The surface covered by this binder lies on a Streptomyces acyl carrier protein. It spans a helix and the neighbouring loops, where exposed hydrophobic side chains sit among acidic groups and an arginine. All the structures and outcomes that follow come from computation, and none has been measured.

The target sequence is: MHTSDRTSEHTSHRASDHTETSTRVLAVLEKRFGDAARTLAPDADLSDALPGFDSLAALEYVTAVEGEFGIEVDFVGDDVRYWFSTLDRTAEYVRECVEDQAA

The starting minibinder, 91 residues long, is: SPRLARQLAELRDLKNRLAGFKKRLAPPVADEDIDRIVDRGPGEAARRIREELPALGDEAAPRRLKDIQMDFVLGVAAEVRAVQRRLRAAQ

The two are predicted to dock like this:
């Protein structure tokens, strides 16, 4: 078995177990929004929490996440407005996409 | 009305900025197809601005405008990506 190949991420709803994807998504947001993103609560609505997060910035964020994770977002089939509205939702969506598209 | 005029001008600015972004959405899709999608997209948004916002007060109108703008932007993205998907399926 290849437990080390799974990056040794651990369990149980701790921030570190969820944060690999979340940390990378946050880095995407920090690159675009600077210090405002550094204190971002994981469940905060991005359009409320980040100055300048308008509709085009939202689209730019989605495409930046696509590039960061090598995924393709389904703008027709998925509720993109919902899934990209908070850090936590984006991270969950990405994890599901990576699993589905790696198959 | 001056408020309505500003709201429509804001939509035009958003369309122009989105046109500048379009190549990052779907690089293989021809520029003319993307331009067609972007150019026809604001029609529904403009209709909603004209029909929905004048009845709203200054507290409610900004949120509704934000929703209309998001629907416009994501709708354009969805259409461009649908064209891209069809092109890839056809090889």
């Amino acid at each position: 078995m290849h437990t080390s190949d799974r990056t040794s991420e651990h369990t149980s709803h701790r921030a570190s177990d969820h944060t690999e994807t979340s940390t990378r998504v946050l880095a995407v947001l920090e690159k675009r929004f600077g210090d405002a993103a550094r204190t971002l609560a994981p469940d905060a609505d991005l359009s409320d929490a980040l100055p300048g997060f308008d509709s085009l910035a939202a689209l730019e964020y989605v495409t930046a996440v696509e590039g960061e994770f090598g995924i393709e977002v389904d703008f027709v089939g998925d509720d993109v407005r919902y899934w990209f509205s908070t850090l936590d939702r984006t991270a969950e969506y990405v994890r599901e996409c990576v699993e589905d598209q790696a198959a | 009305s001056p408020r309505l005029a500003r709201q429509l001008a804001e939509l035009r600015d958003l369309k122009n900025r989105l046109a500048g972004f379009k190549k990052r959405l779907a690089p293989p899709v021809a520029d003319e197809d993307i331009d067609r999608i972007v150019d026809r997209g604001p029609g529904e948004a403009a209709r909603r601005i004209r029909e929905e916002l004048p009845a709203l007060g200054d507290e409610a109108a900004p949120r509704r405008l934000k929703d209309i703008q998001m629907d416009f932007v994501l709708g354009v993205a969805a259409e461009v990506r649908a064209v891209q998907r069809r092109l890839r399926a056809a090889q």

The binder presents its first and third helices. From the first, Arg17 forms a salt bridge with target Asp54, while Phe21 lies across target Leu56, Leu59, Glu60 and Thr63. From the third, Met70, Val73, Leu74, Ala77 and Ala78 cover a strip running from target Ser55 to Phe75. Both chains have an Arg81: the binder's pairs with target Glu66, and the target's with binder Asp67 and Asp71. Each round applies mutations to the best binder so far, called the parent.

Round 1 introduces P28D, P62E and V73A, and the result is superior by the score. Binder positions 28 and 62 have no steady hold on the target before or after, and Ala73 meets target Ser55 and Leu59 just as valine did. Binder Arg24 no longer sits near the like charge of target Arg32, which may help, although binder Arg88 loses its salt bridge to target Glu72. No single mutation can take the credit, and all three enter the new parent.

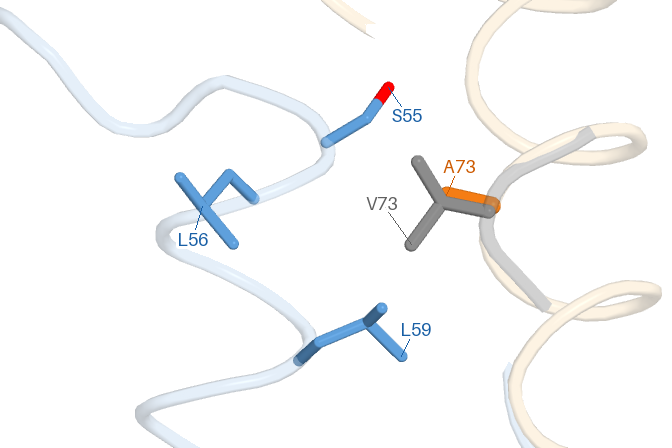
V73A is shown beside target Ser55, Leu56 and Leu59, with the old side chain gray, the new one orange and the target's residues blue. Here and below, any dashes link polar atoms that lie close in one sampled model; the text follows the consensus of the predictions, so the two can differ.

Round 2 combines A60E, Q69L and A77M, giving a design inferior to the parent. Binder position 60 stays out of contact, and Met77 touches target Leu59 and Phe75 as alanine did. Leu69 cannot reproduce the glutamine's hydrogen bond to the backbone of target Ser55, which is one possible cost. The parent stays.

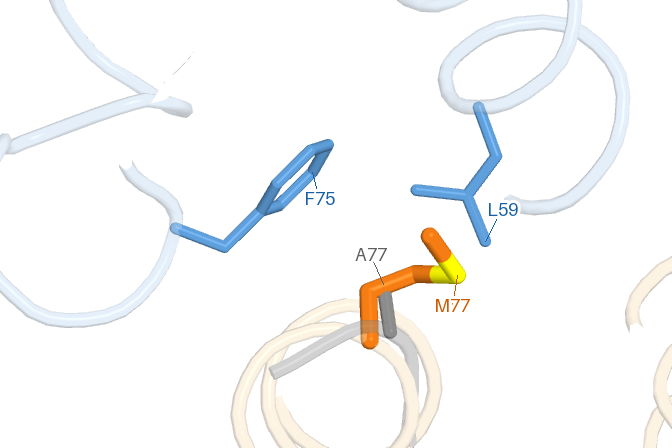
A77M is shown with target Leu59 and Phe75.

In round 3, F21W, K22V and A77M prove superior by the score. Trp21 spreads a larger ring over the same target residues, Leu56, Leu59, Glu60 and Thr63, while position 22 remains off the interface. Met77 offers a longer, flexible chain to target Leu59 and Phe75. Binder Arg88 regains target Glu72, though binder Arg24 loses a salt bridge to target Glu60. Fuller coverage of the hydrophobic patch is a plausible explanation, but A77M also appeared in round 2, so its own contribution is uncertain. This design becomes the parent.

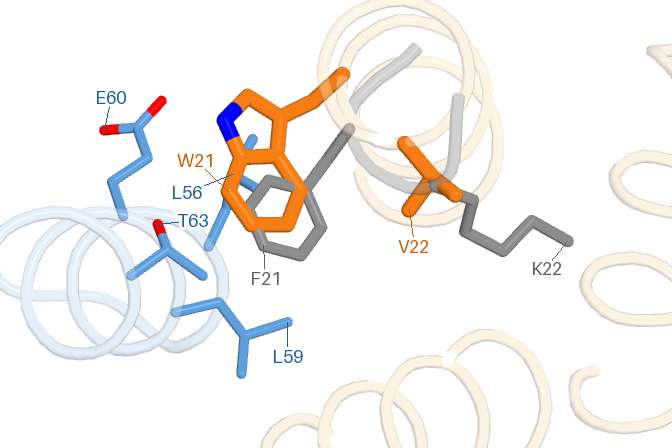
F21W and K22V are shown with target Leu56, Leu59, Glu60 and Thr63.

Round 4 brings R17F, M70V and A73S, and the score rates it far inferior. Phe17 still rests against target Leu56 but has no charge to offer target Asp54. The shorter Val70 loses target Ala58, and Ser73 puts a hydroxyl beside the nonpolar target Leu59. Both charge pairing and hydrophobic fit probably suffer.

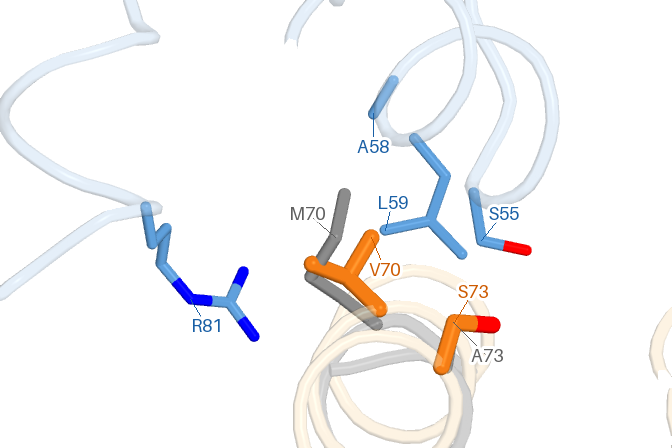
M70V and A73S are shown with target Ser55, Ala58, Leu59 and Arg81.

With R17P, D71F and R85I, round 5 is far inferior to the parent. Pro17 gives up the bridge to target Asp54, only grazes target Leu56, and may distort the first helix, since proline lacks a backbone NH. Phe71 leans against target Arg81 where aspartate paired with its charge, and binder Asp67 loses its hydrogen bond to that residue's backbone. Position 85 had only marginal contact to lose.

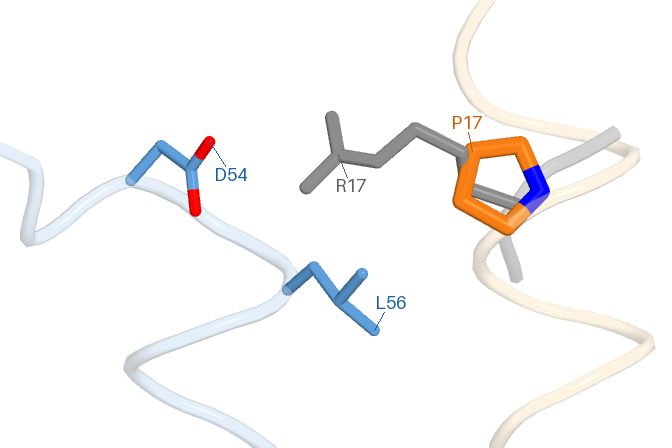
R17P is shown with target Asp54 and Leu56.

L14W, L18D and M77F make up round 6, which comes out far inferior. Both binder leucines brushed target Leu56; Trp14 now has no steady contact, and Asp18 only skims target Ser55. Phe77 adds target Thr63 to its neighbours, but binder Trp21 loses that same residue and binder Ala73 loses target Leu59. The rigid ring may crowd its neighbours, and a charge at position 18 may disturb the binder's own packing.

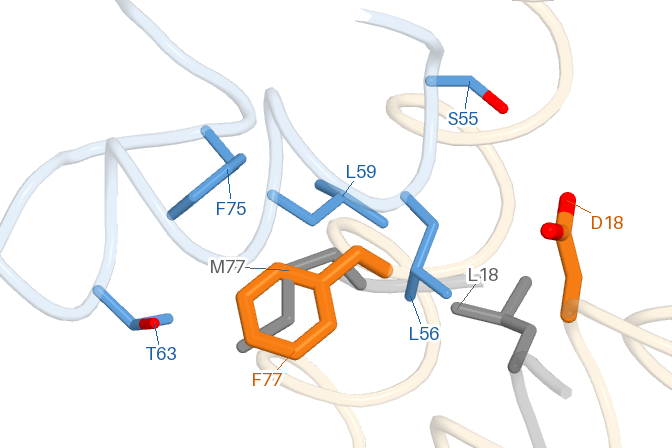
M77F and L18D are shown with target Ser55, Leu56, Leu59, Thr63 and Phe75.

Round 7 tests W21T, M77Y and R81K, and is inferior by the score. Thr21 reaches only target Glu60, giving up the tryptophan's hydrophobic partners. Tyr77 extends to target Thr63, and once more binder Ala73 loses target Leu59. Binder Lys81 keeps a positive charge yet holds neither the bridge to target Glu66 nor the contact with target Phe75, suggesting that arginine's reach and flat guanidinium group matter here.

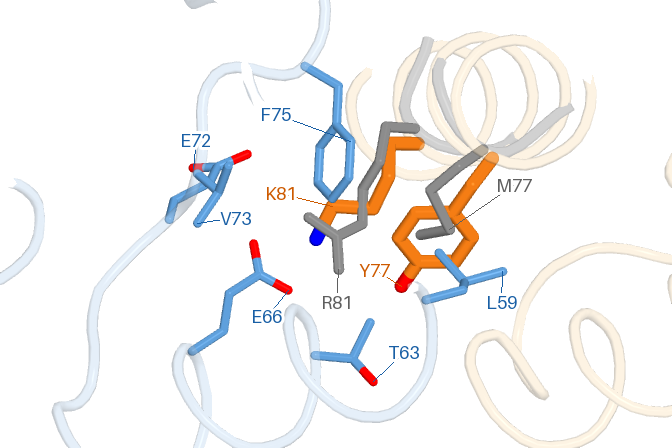
M77Y and R81K are shown with target Leu59, Thr63, Glu66, Glu72 and Phe75.

The mutations of round 8, R17Y, D71L and L74N, leave the design far inferior. Tyr17 retains target Leu56 without the bridge to Asp54, and Leu71 lets go of target Arg81. Asn74 still adjoins target Phe75 and Val80, but an amide is likely a poor match for side chains that cannot hydrogen-bond to it.

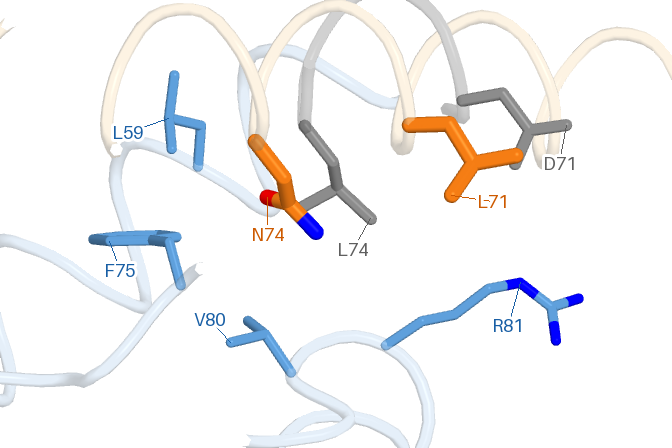
L74N and D71L are shown with target Leu59, Phe75, Val80 and Arg81.

Round 9 makes Q69E, M70R and A78E; by the score, it is inferior. Position 69 remains in faint contact with target Ser55. Arg70 gains a hydrogen bond to that serine's backbone but brings a positive charge close to target Arg81. Glu78 lies against target Phe75 and Val76. Like-charge repulsion and an acid on a nonpolar surface could each outweigh the new bond.

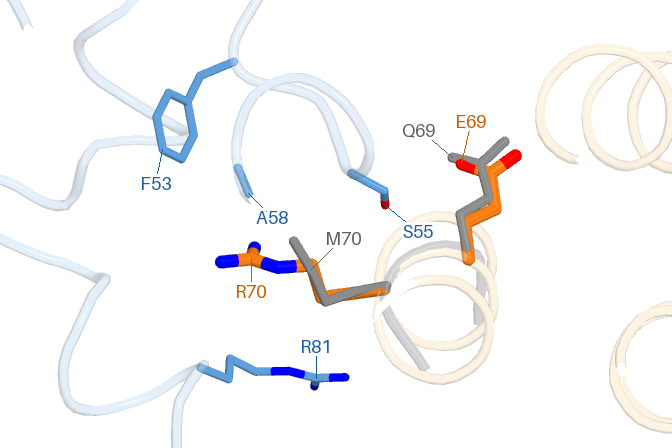
M70R and Q69E are shown with target Ser55, Ala58 and Arg81.

For round 10 the mutations are L14M, R17I and A73M, and the outcome is far inferior. Met14 loses the leucine's light contacts, while Ile17 forfeits target Asp54 and scarcely reaches target Leu56. Met73 touches more of the target than alanine, adding Ser55 and Leu56, yet binder Met70 loses target Ala58. Extra contacts here evidently do not make up for the other changes.

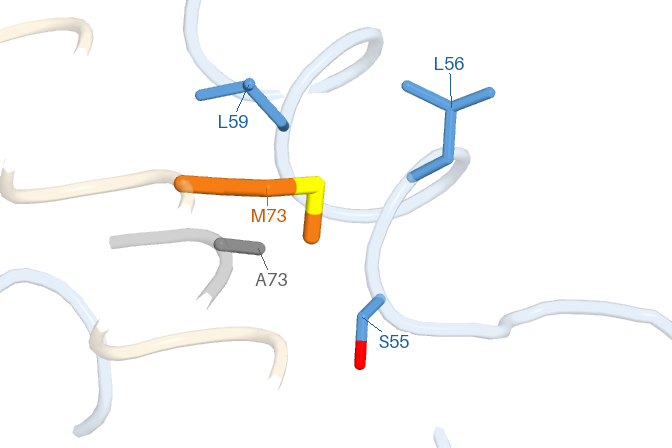
A73M is shown with target Ser55, Leu56 and Leu59.

Round 11, carrying L18V, L25E and A78D, is inferior to the parent. Val18 stays as peripheral as leucine was. Glu25 loosens the contact with target Thr63, and Asp78 trades target Phe75 for Val76. As in round 9, an acid at binder position 78 seems ill suited to this hydrophobic loop, though it is not tested alone.

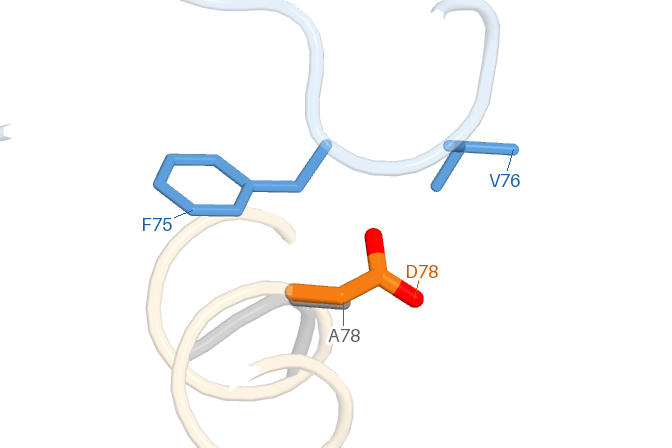
A78D is shown with target Phe75 and Val76.

R17D, L18D and D67H follow in round 12, which the score finds inferior. Asp17 and Asp18 both touch target Leu56, but they put negative charge where the binder had a positive partner for target Asp54. His67 still hydrogen-bonds to target Arg81 and also lies against it, so the charge reversal at position 17 is the more obvious suspect.

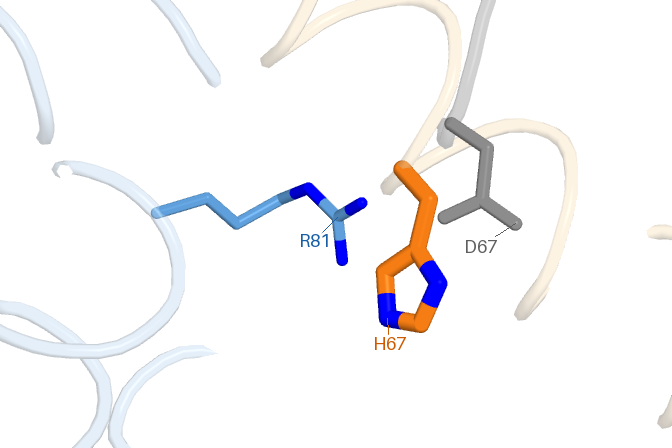
D67H is shown with target Arg81.

Round 13 substitutes R17M, W21M and D67Q, with an inferior result. Met17 preserves the contact with target Leu56 but not the bridge to Asp54, so imitating arginine's aliphatic stem appears insufficient. Met21 covers most of the tryptophan's footprint but misses target Thr63. Gln67 loses the hydrogen bond to the backbone of target Arg81.

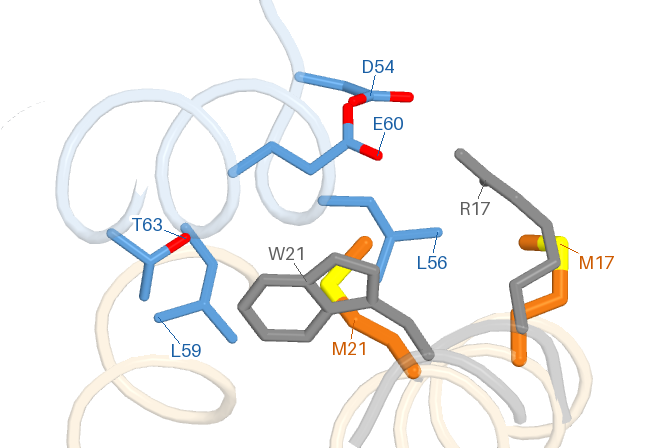
W21M and R17M are shown with target Asp54, Leu56, Leu59, Glu60 and Thr63.

In round 14, M70Y, L74M and R88F are together inferior by the score. Tyr70 keeps the methionine's partners, and Met74 adds target Ala58 and Leu59 to its own. Phe88, however, abandons the salt bridge with target Glu72, and binder Leu25 slips off target Thr63. These losses at the rim may outweigh the added packing.

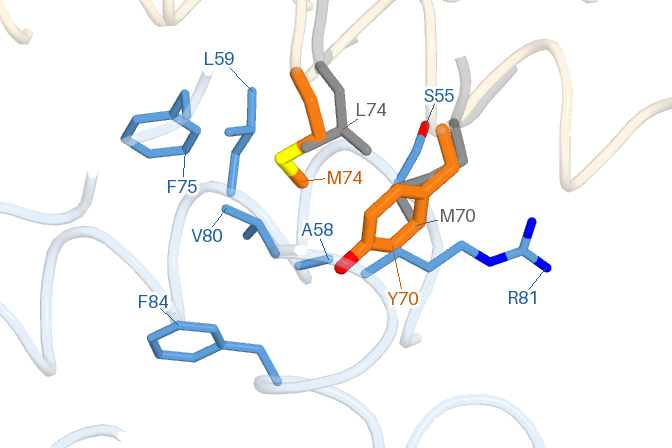
M70Y and L74M are shown with target Ser55, Ala58, Leu59, Phe75, Val80 and Arg81.

Round 15 applies R17V, M70W and R88H, and the design is inferior. Val17 and His88 lose the salt bridges to target Asp54 and Glu72, respectively. Trp70 keeps target Ala58 and Arg81 but leaves Ser55, so its greater bulk buys no wider coverage.

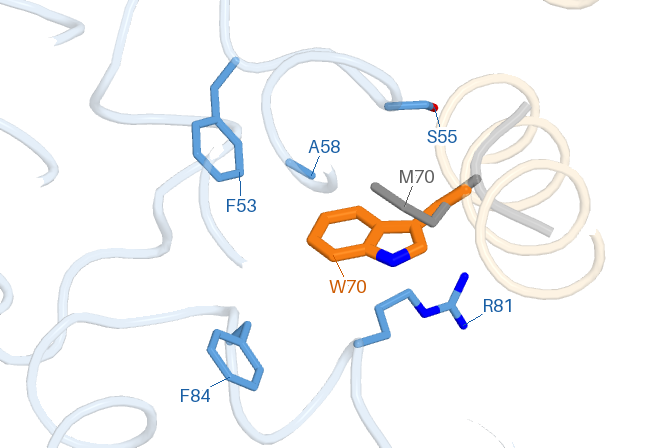
M70W is shown with target Ser55, Ala58 and Arg81.

With R17S, W21R and L74V, round 16 scores as inferior to the parent. Ser17 loses target Asp54 and most of its contact with Leu56. Arg21 forms a salt bridge with target Glu60 but surrenders Leu59 and Thr63, and the shorter Val74 keeps target Val80 while losing Phe75. One new ion pair apparently cannot repay the lost bridge and hydrophobic cover.

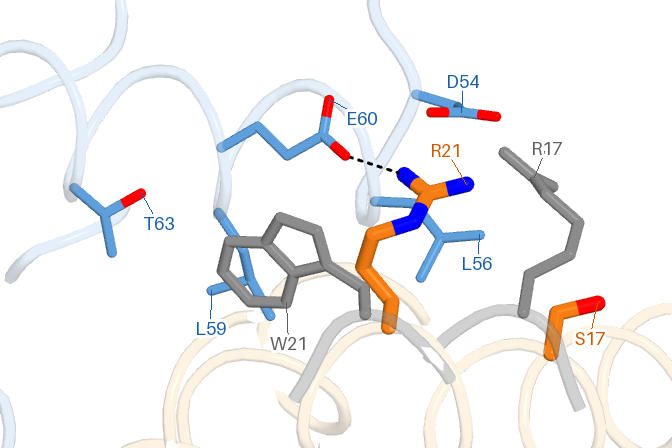
W21R and R17S are shown with target Asp54, Leu56, Leu59, Glu60 and Thr63.

The best design overall is that of round 3, carrying F21W, K22V, P28D, P62E, V73A and A77M. It is far superior to the start by the score, and its interface is predicted with confidence.

Its sequence is: SPRLARQLAELRDLKNRLAGWVKRLAPDVADEDIDRIVDRGPGEAARRIREELPALGDEAAERRLKDIQMDFALGVMAEVRAVQRRLRAAQ

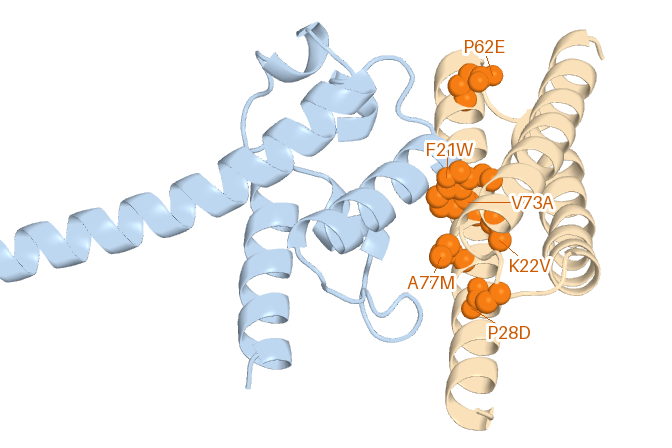
The whole final complex is shown with the target pale blue, the binder pale orange and the side chains that differ from the start as orange spheres.

The predictions favor a hydrophobic centre ringed by complementary charges, although every mutation came with others and each preference is therefore an inference. In the centre, they favor a large aromatic at binder position 21 over target Leu56, Leu59 and Thr63, with Leu25 beside it and a small Ala73 against target Leu59. Flexible methionines suit positions 70 and 77, while Leu74 and Ala78 complete the nonpolar cover of target Phae75.

Around the rim, the most consistent signal is binder Arg17, which pairs with target Asp54 while resting on Leu56: every design that replaces it is inferior. The predictions also favor binder Arg81 and Arg88 opposite target Glu66 and Glu72, and binder Asp67 and Asp71 at target Arg81. They argue against trading these polar links for hydrophobic bulk, placing a positive charge beside target Arg81, putting aromatic rings at binder position 77, and setting acids or amides against the target's Phe75 loop.